# Side-chain swaps in a minibinder against FabZ

The target is 3-hydroxyacyl-[acyl-carrier-protein] dehydratase FabZ from Verrucomicrobiales.

Target sequence: MSQPADLFQALSCLPHGPSFRFVDEITELVPGQSATGRWTLKGDEAFLTGHFPGQPILPGVIMIESLAQLGGVLAQSDRGDNPLKNLRLTAVRQFKILGTIPPGQTLTLQVRRDAVMPGLVQISGEILTADGAKIASGSIILSGEE

Starting binder: SDSEEALEELIEAMEDYLEEKLEKVERRSGENSKEKRKKVKKLMKKLINRPKKSYKELEKIMKKIVKAIKSAKDFDDLYAKLQKLQ

All structures and outcomes here come from computed predictions, and none has been measured.

## 1. A13G, M62L, K63N and V66T

The way I see it, this set of swaps is a large predicted loss for binding. In the starting binder, Ala13 on helix 1 rests against the target's Ile141. On helix 3, Met62 covers the target's Met117 and Pro118, Lys63 leans on Pro118, and Val66 just grazes it. The variant cannot be placed reliably on the target. Glycine may loosen helix 1 while the other swaps disturb the fit around Pro118, but their effects can't be separated.

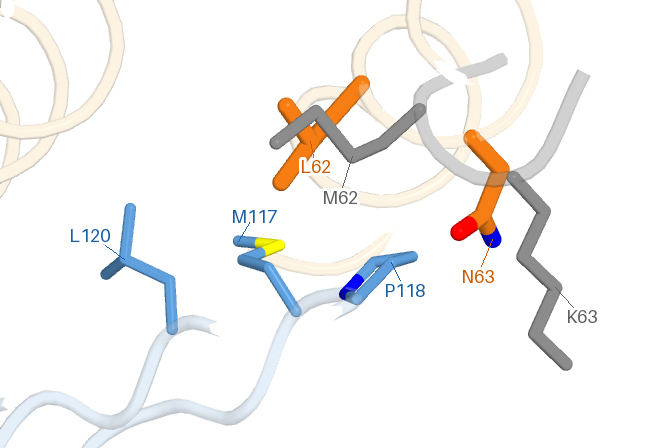
M62L and K63N beside the target's Met117, Pro118 and Leu120, with old side chains gray, new ones orange and target residues blue. Each close-up shows one of several predicted models, with close polar atoms joined by dashes; a bond that most other predictions lack is treated as absent in the text.

## 2. A6K

The A6K variant is predicted to bind the target better. Ala6, on helix 1, hardly reaches the target's Gln122. Lysine lies against the target's Asp114 and forms a salt bridge with it, adding a hydrogen bond to Ser124 and a backbone hydrogen bond with Gln122. These apparently outweigh the like charge of the target's nearby Arg112. This variant becomes the parent sequence.

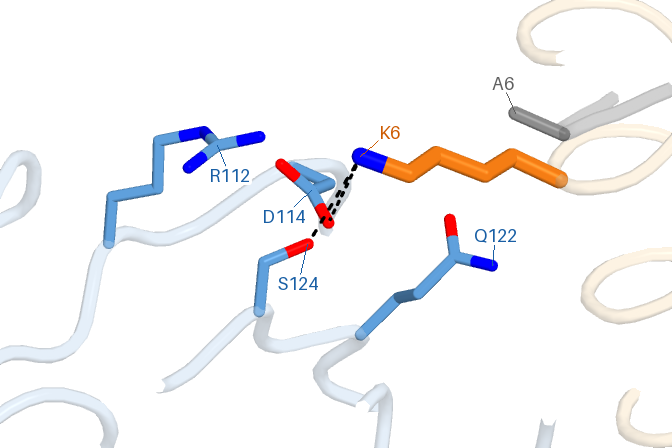
A6K with the target's Arg112, Asp114, Gln122 and Ser124.

## 3. E5K, E12N, E59D and V66R

When these swaps enter the parent sequence, predicted binding declines sharply. On helix 1, Lys5 still touches the target's Gln94 but lacks the glutamate's hydrogen bond, and Asn12 gives up a salt bridge to the target's Arg93. On helix 3, Asp59 stays against the target's Met117, while Arg66 gains a hydrogen bond to the target's Pro118 backbone and a salt bridge to Glu146. Those attractive new contacts don't rescue the combination.

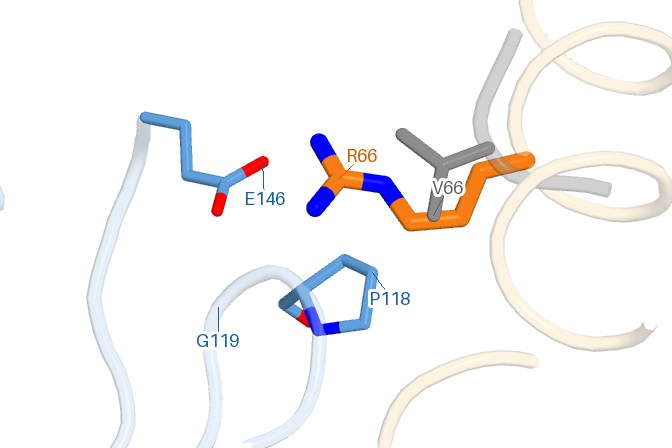
V66R with the target's Pro118, Gly119 and Glu146.

## 4. E9F

Introduced into this binder, E9F is a predicted improvement for binding. Glu9, on helix 1, rests only against the target's Arg93. Phenylalanine spreads across neighboring target strands, meeting Ala91, Val92, Arg93, Ser139, Ile140 and Ile141. Burying this largely nonpolar patch under a flat ring is the likely benefit. Elsewhere, binder Tyr17 picks up the target's Ser143, and binder Lys6 loses its hydrogen bond to Ser124. Phe9 joins Lys6 in the parent sequence.

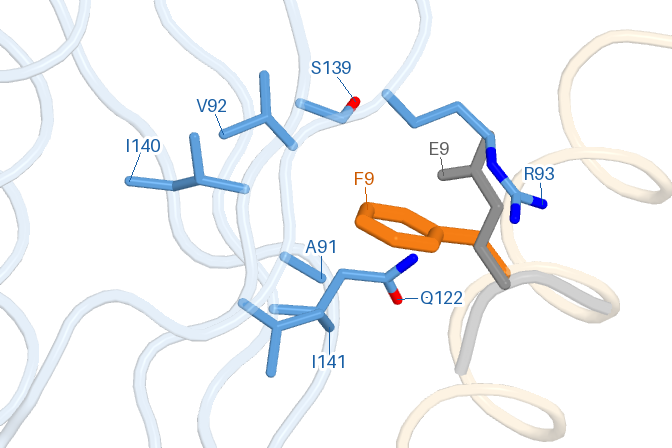
E9F with the target's Ala91, Val92, Arg93, Gln122, Ser139, Ile140 and Ile141.

## 5. K6E, E12D, L58F and K70H

Taken as a whole, this variant may well bind less tightly than the parent sequence, going by the prediction. Binder Glu6 finds a salt bridge to the target's Arg93 and hydrogen bonds to Gln122 and Ser139, but now faces Asp114 with a like charge. The shorter Asp12 loses hold of Arg93. On helix 3, Phe58 meets the target's Met117 as leucine did, and His70 drops a faint contact with Glu146. I suspect the charge reversal beside Asp114, though it isn't tested alone.

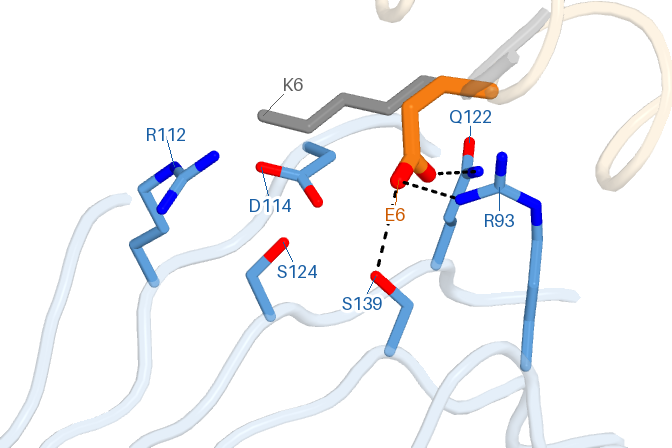
K6E with the target's Arg93, Arg112, Asp114, Gln122, Ser124 and Ser139.

## 6. K6Y

One would expect the K6Y variant to bind more weakly than the parent sequence. Tyrosine keeps the backbone hydrogen bond with the target's Gln122 and hydrogen-bonds to Arg112, but abandons Asp114. Binder Tyr17 also slips off the target's Ser143. Since this swap removes the like-charge pairing with Arg112 and still loses, the salt bridge to Asp114 seems worth that price.

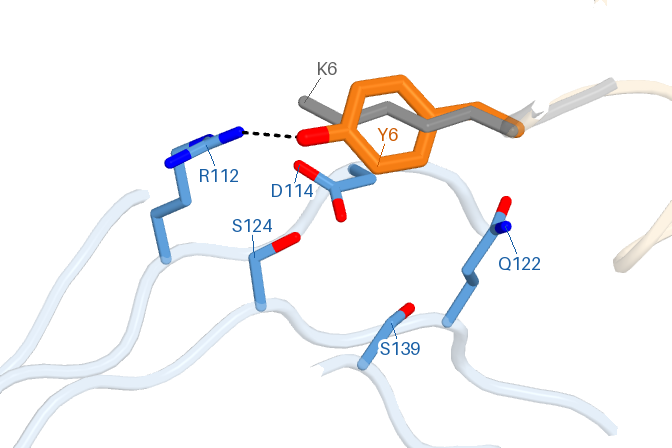
K6Y with the target's Arg112, Asp114, Gln122, Ser124 and Ser139.

## 7. L10S, K21Q, K24H and K63I

As I read the prediction, these swaps are a heavy loss for binding. Leu10, on helix 1, nestles among the target's Ala115, Met117 and Gln122, whereas serine only hydrogen-bonds to Gln122. Binder Gln21 loses lysine's light touch on the target's Gly144 and Glu145, position 24 stays out of steady contact, and Ile63 still meets the target's Pro118. Losing leucine's nonpolar bulk is the most plausible cause, although the other swaps may contribute.

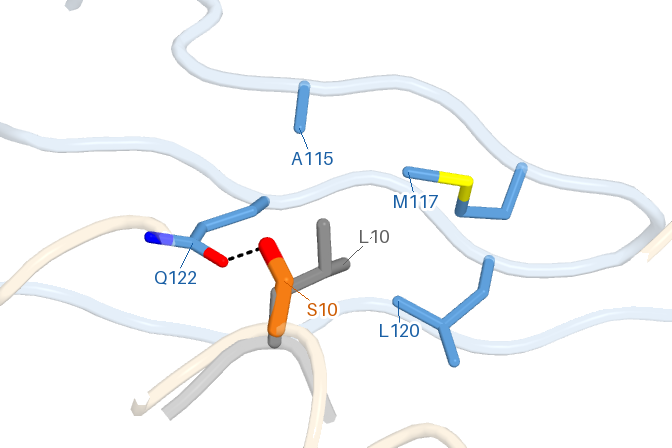
L10S with the target's Ala115, Met117, Leu120 and Gln122.

## 8. Y55N

The Y55N variant is predicted to bind about as well as the parent sequence. Tyr55, on helix 3, lies against the target's Ala115, while the smaller asparagine merely brushes Met117. The ring's contact apparently contributes little. The parent sequence keeps tyrosine.

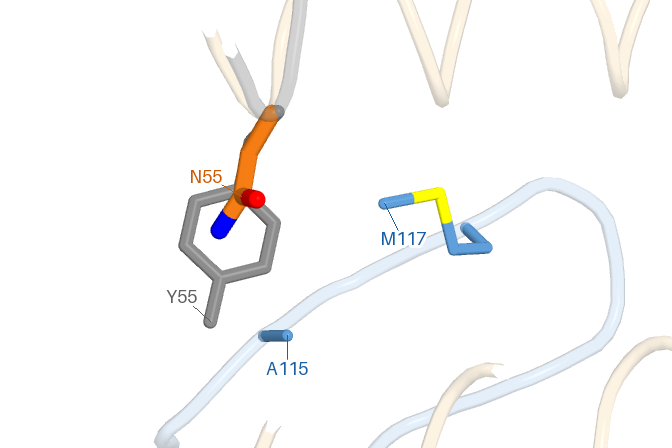
Y55N with the target's Ala115 and Met117.

## 9. K70R

When K70R is introduced into the parent sequence, predicted binding holds steady. Both positive side chains only skim the target's Glu146 from helix 3, so this is probably a peripheral position. A salt bridge appears between binder Lys21 and the target's Glu145, without evident benefit. The swap isn't kept.

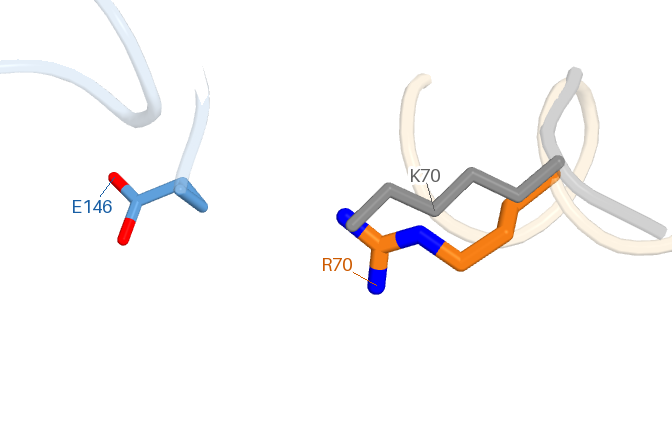
K70R with the target's Glu146.

## 10. E5T, K6H, M14W and M62V

Introduced together, these swaps are a major predicted setback for binding. In the parent sequence, Glu5 hydrogen-bonds to the target's Gln94, Lys6 pairs with Asp114, Met14 covers Met117 and Leu120, and Met62 covers Met117 and Pro118. The variant has no dependable bound arrangement, so its contacts offer no explanation. Histidine is a poor substitute for lysine's charge, and bulky tryptophan or branched valine may fit badly where flexible methionines sat.

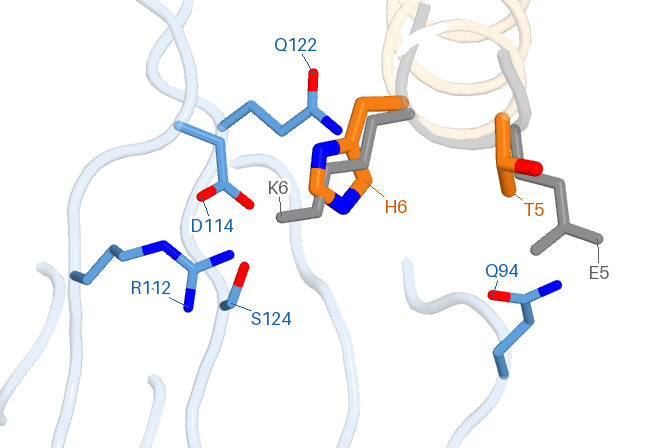
K6H and E5T with the target's Gln94, Arg112, Asp114, Gln122 and Ser124.

## 11. S3A, K21Q, Y55N and E59Y

Taken as a whole, this variant may well bind more tightly than the parent sequence, going by the prediction. Glu59, on helix 3, touches only the target's Met117, while tyrosine extends over Val116, Met117 and Pro118, a nonpolar stretch where a strand enters a loop. Binder Gln21 now hydrogen-bonds to the target's Glu145, and binder Lys24 forms a salt bridge with it. Binder Glu5 loses its hydrogen bond to Gln94.

Binder position 3 makes no steady target contact before or after, and Asn55 again trades the target's Ala115 for a faint touch on Met117, a change that was neutral alone. Tyr59 is my leading explanation, but it isn't isolated. All four swaps pass into the parent sequence.

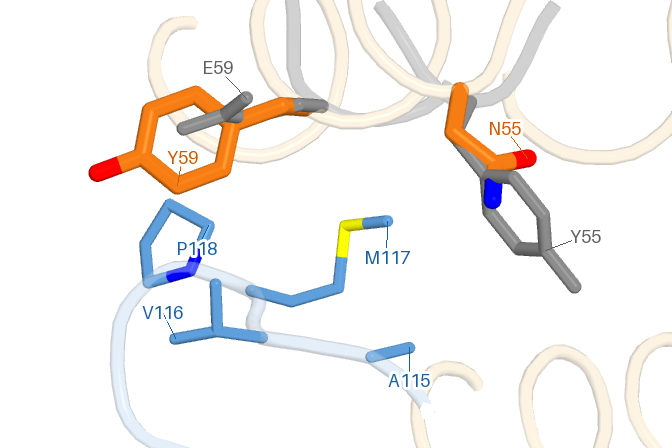
E59Y and Y55N with the target's Ala115, Val116, Met117 and Pro118.

## 12. E12Q

One would expect the E12Q variant to bind about as tightly as the parent sequence. Glutamine keeps glutamate's length but drops its charge, reducing the salt bridge with the target's Arg93 to a glancing contact. That bridge seems dispensable, perhaps because water competes for both charges. Glu12 stays.

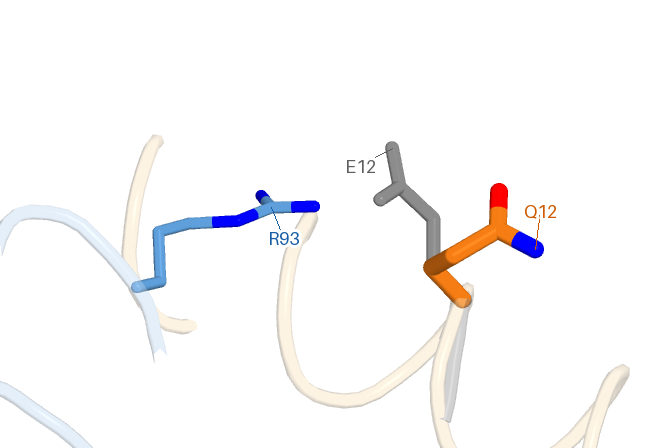
E12Q with the target's Arg93.

## 13. K6A, F9I, Y17L and Y59V

To my eye, this combination is a severe predicted loss for binding. It shrinks Lys6 at the target's Asp114, Phe9 on the strands, and Tyr59 over Val116 to Pro118. It also removes binder Tyr17, which lies against the target's Gly119, Leu120 and Ser143 and hydrogen-bonds to the Gly144 backbone. No trustworthy pose emerges. Smaller nonpolar side chains presumably can't replace all that reach and polar bonding, though each swap's share is unknown.

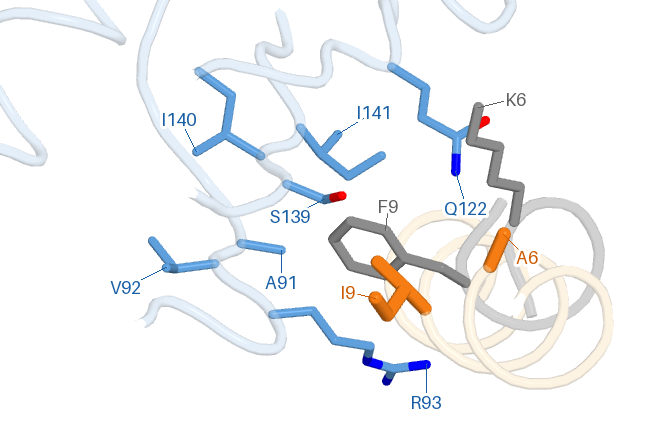
F9I and K6A, with the variant laid onto the earlier design's pose, beside the target's Ala91, Val92, Arg93, Gln122, Ser139, Ile140 and Ile141.

## 14. E12K

The E12K variant is predicted to bind the target about as well as the parent sequence. Lysine loses the salt bridge to the target's Arg93 and makes no lasting contact, presumably turning toward solvent. With even a charge reversal tolerated, losing this bridge is unlikely to explain variants 3 and 5 by itself. The parent sequence is unchanged.

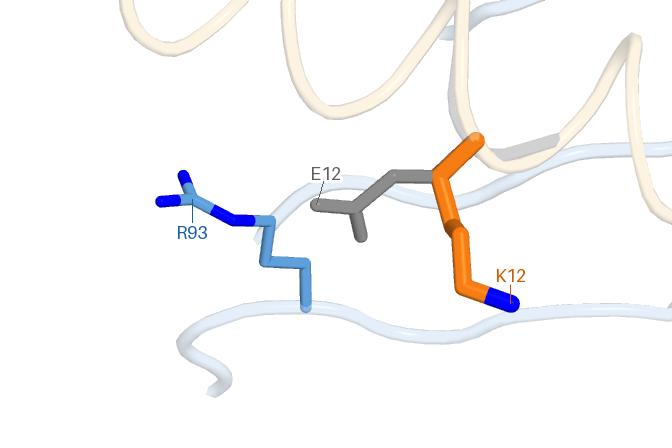
E12K with the target's Arg93.

## 15. F9R

When F9R is introduced into the parent sequence, predicted binding declines. Arginine gives up the ring's broad coverage of the target strands and rests only on Arg93, positive charge against positive charge. Both charged residues seen at binder position 9 fare worse than phenylalanine, which suggests that covering the patch matters more than choosing a charge. Phe9 stays.

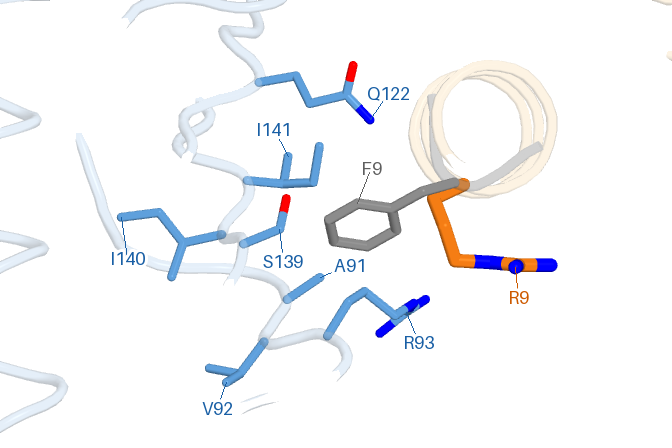
F9R with the target's Ala91, Val92, Arg93, Gln122, Ser139, Ile140 and Ile141.

## 16. Y59F

Introduced into this binder, Y59F is a neutral change for predicted binding. Phenylalanine covers the target's Val116, Met117 and Pro118 just as tyrosine does. The ring therefore seems to supply the contact, with little help from the hydroxyl. Tyr59 is retained.

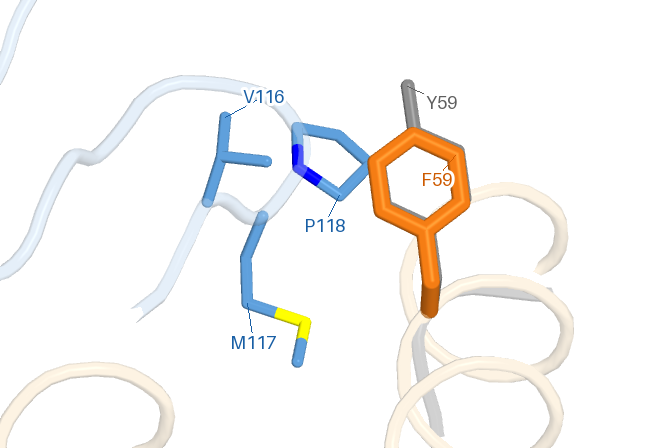
Y59F with the target's Val116, Met117 and Pro118.

## What this target wants from a binder

The best design is variant 11, carrying S3A, A6K, E9F, K21Q, Y55N and E59Y. It is predicted to bind far better than the starting binder, with a confidently modelled interface.

Final binder: SDAEEKLEFLIEAMEDYLEEQLEKVERRSGENSKEKRKKVKKLMKKLINRPKKSNKELYKIMKKIVKAIKSAKDFDDLYAKLQKLQ

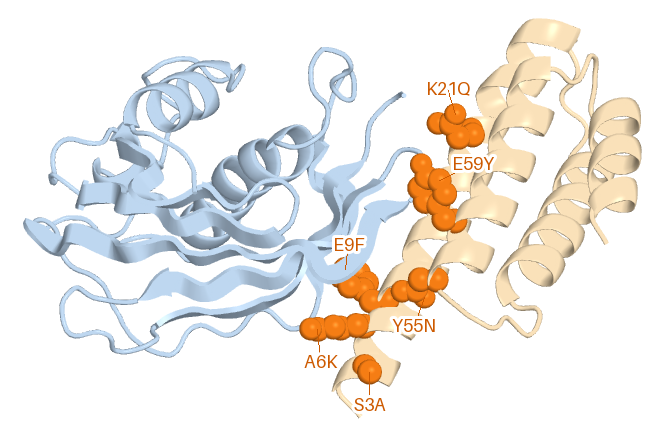
The whole final complex, with the target pale blue, the binder pale orange and side chains that differ from the start as orange spheres.

The predictions most clearly favor two features of binder helix 1, each supported by single swaps: lysine at position 6 to pair with the target's Asp114, and phenylalanine at position 9 to cover the strands around Ala91 and Ile141.

They also favor nonpolar coverage of the target's Val116 to Pro118, with either tyrosine or phenylalanine at binder position 59. Binder Leu10, Ala13, Met14, Tyr17 and Met62 look worth preserving, although they were changed only in combinations. Positions 12, 55 and 70 tolerate the single swaps tried.

The predictions argue against a charged residue at binder position 9, giving up the positive charge at position 6, and shrinking several of the main packing side chains at once.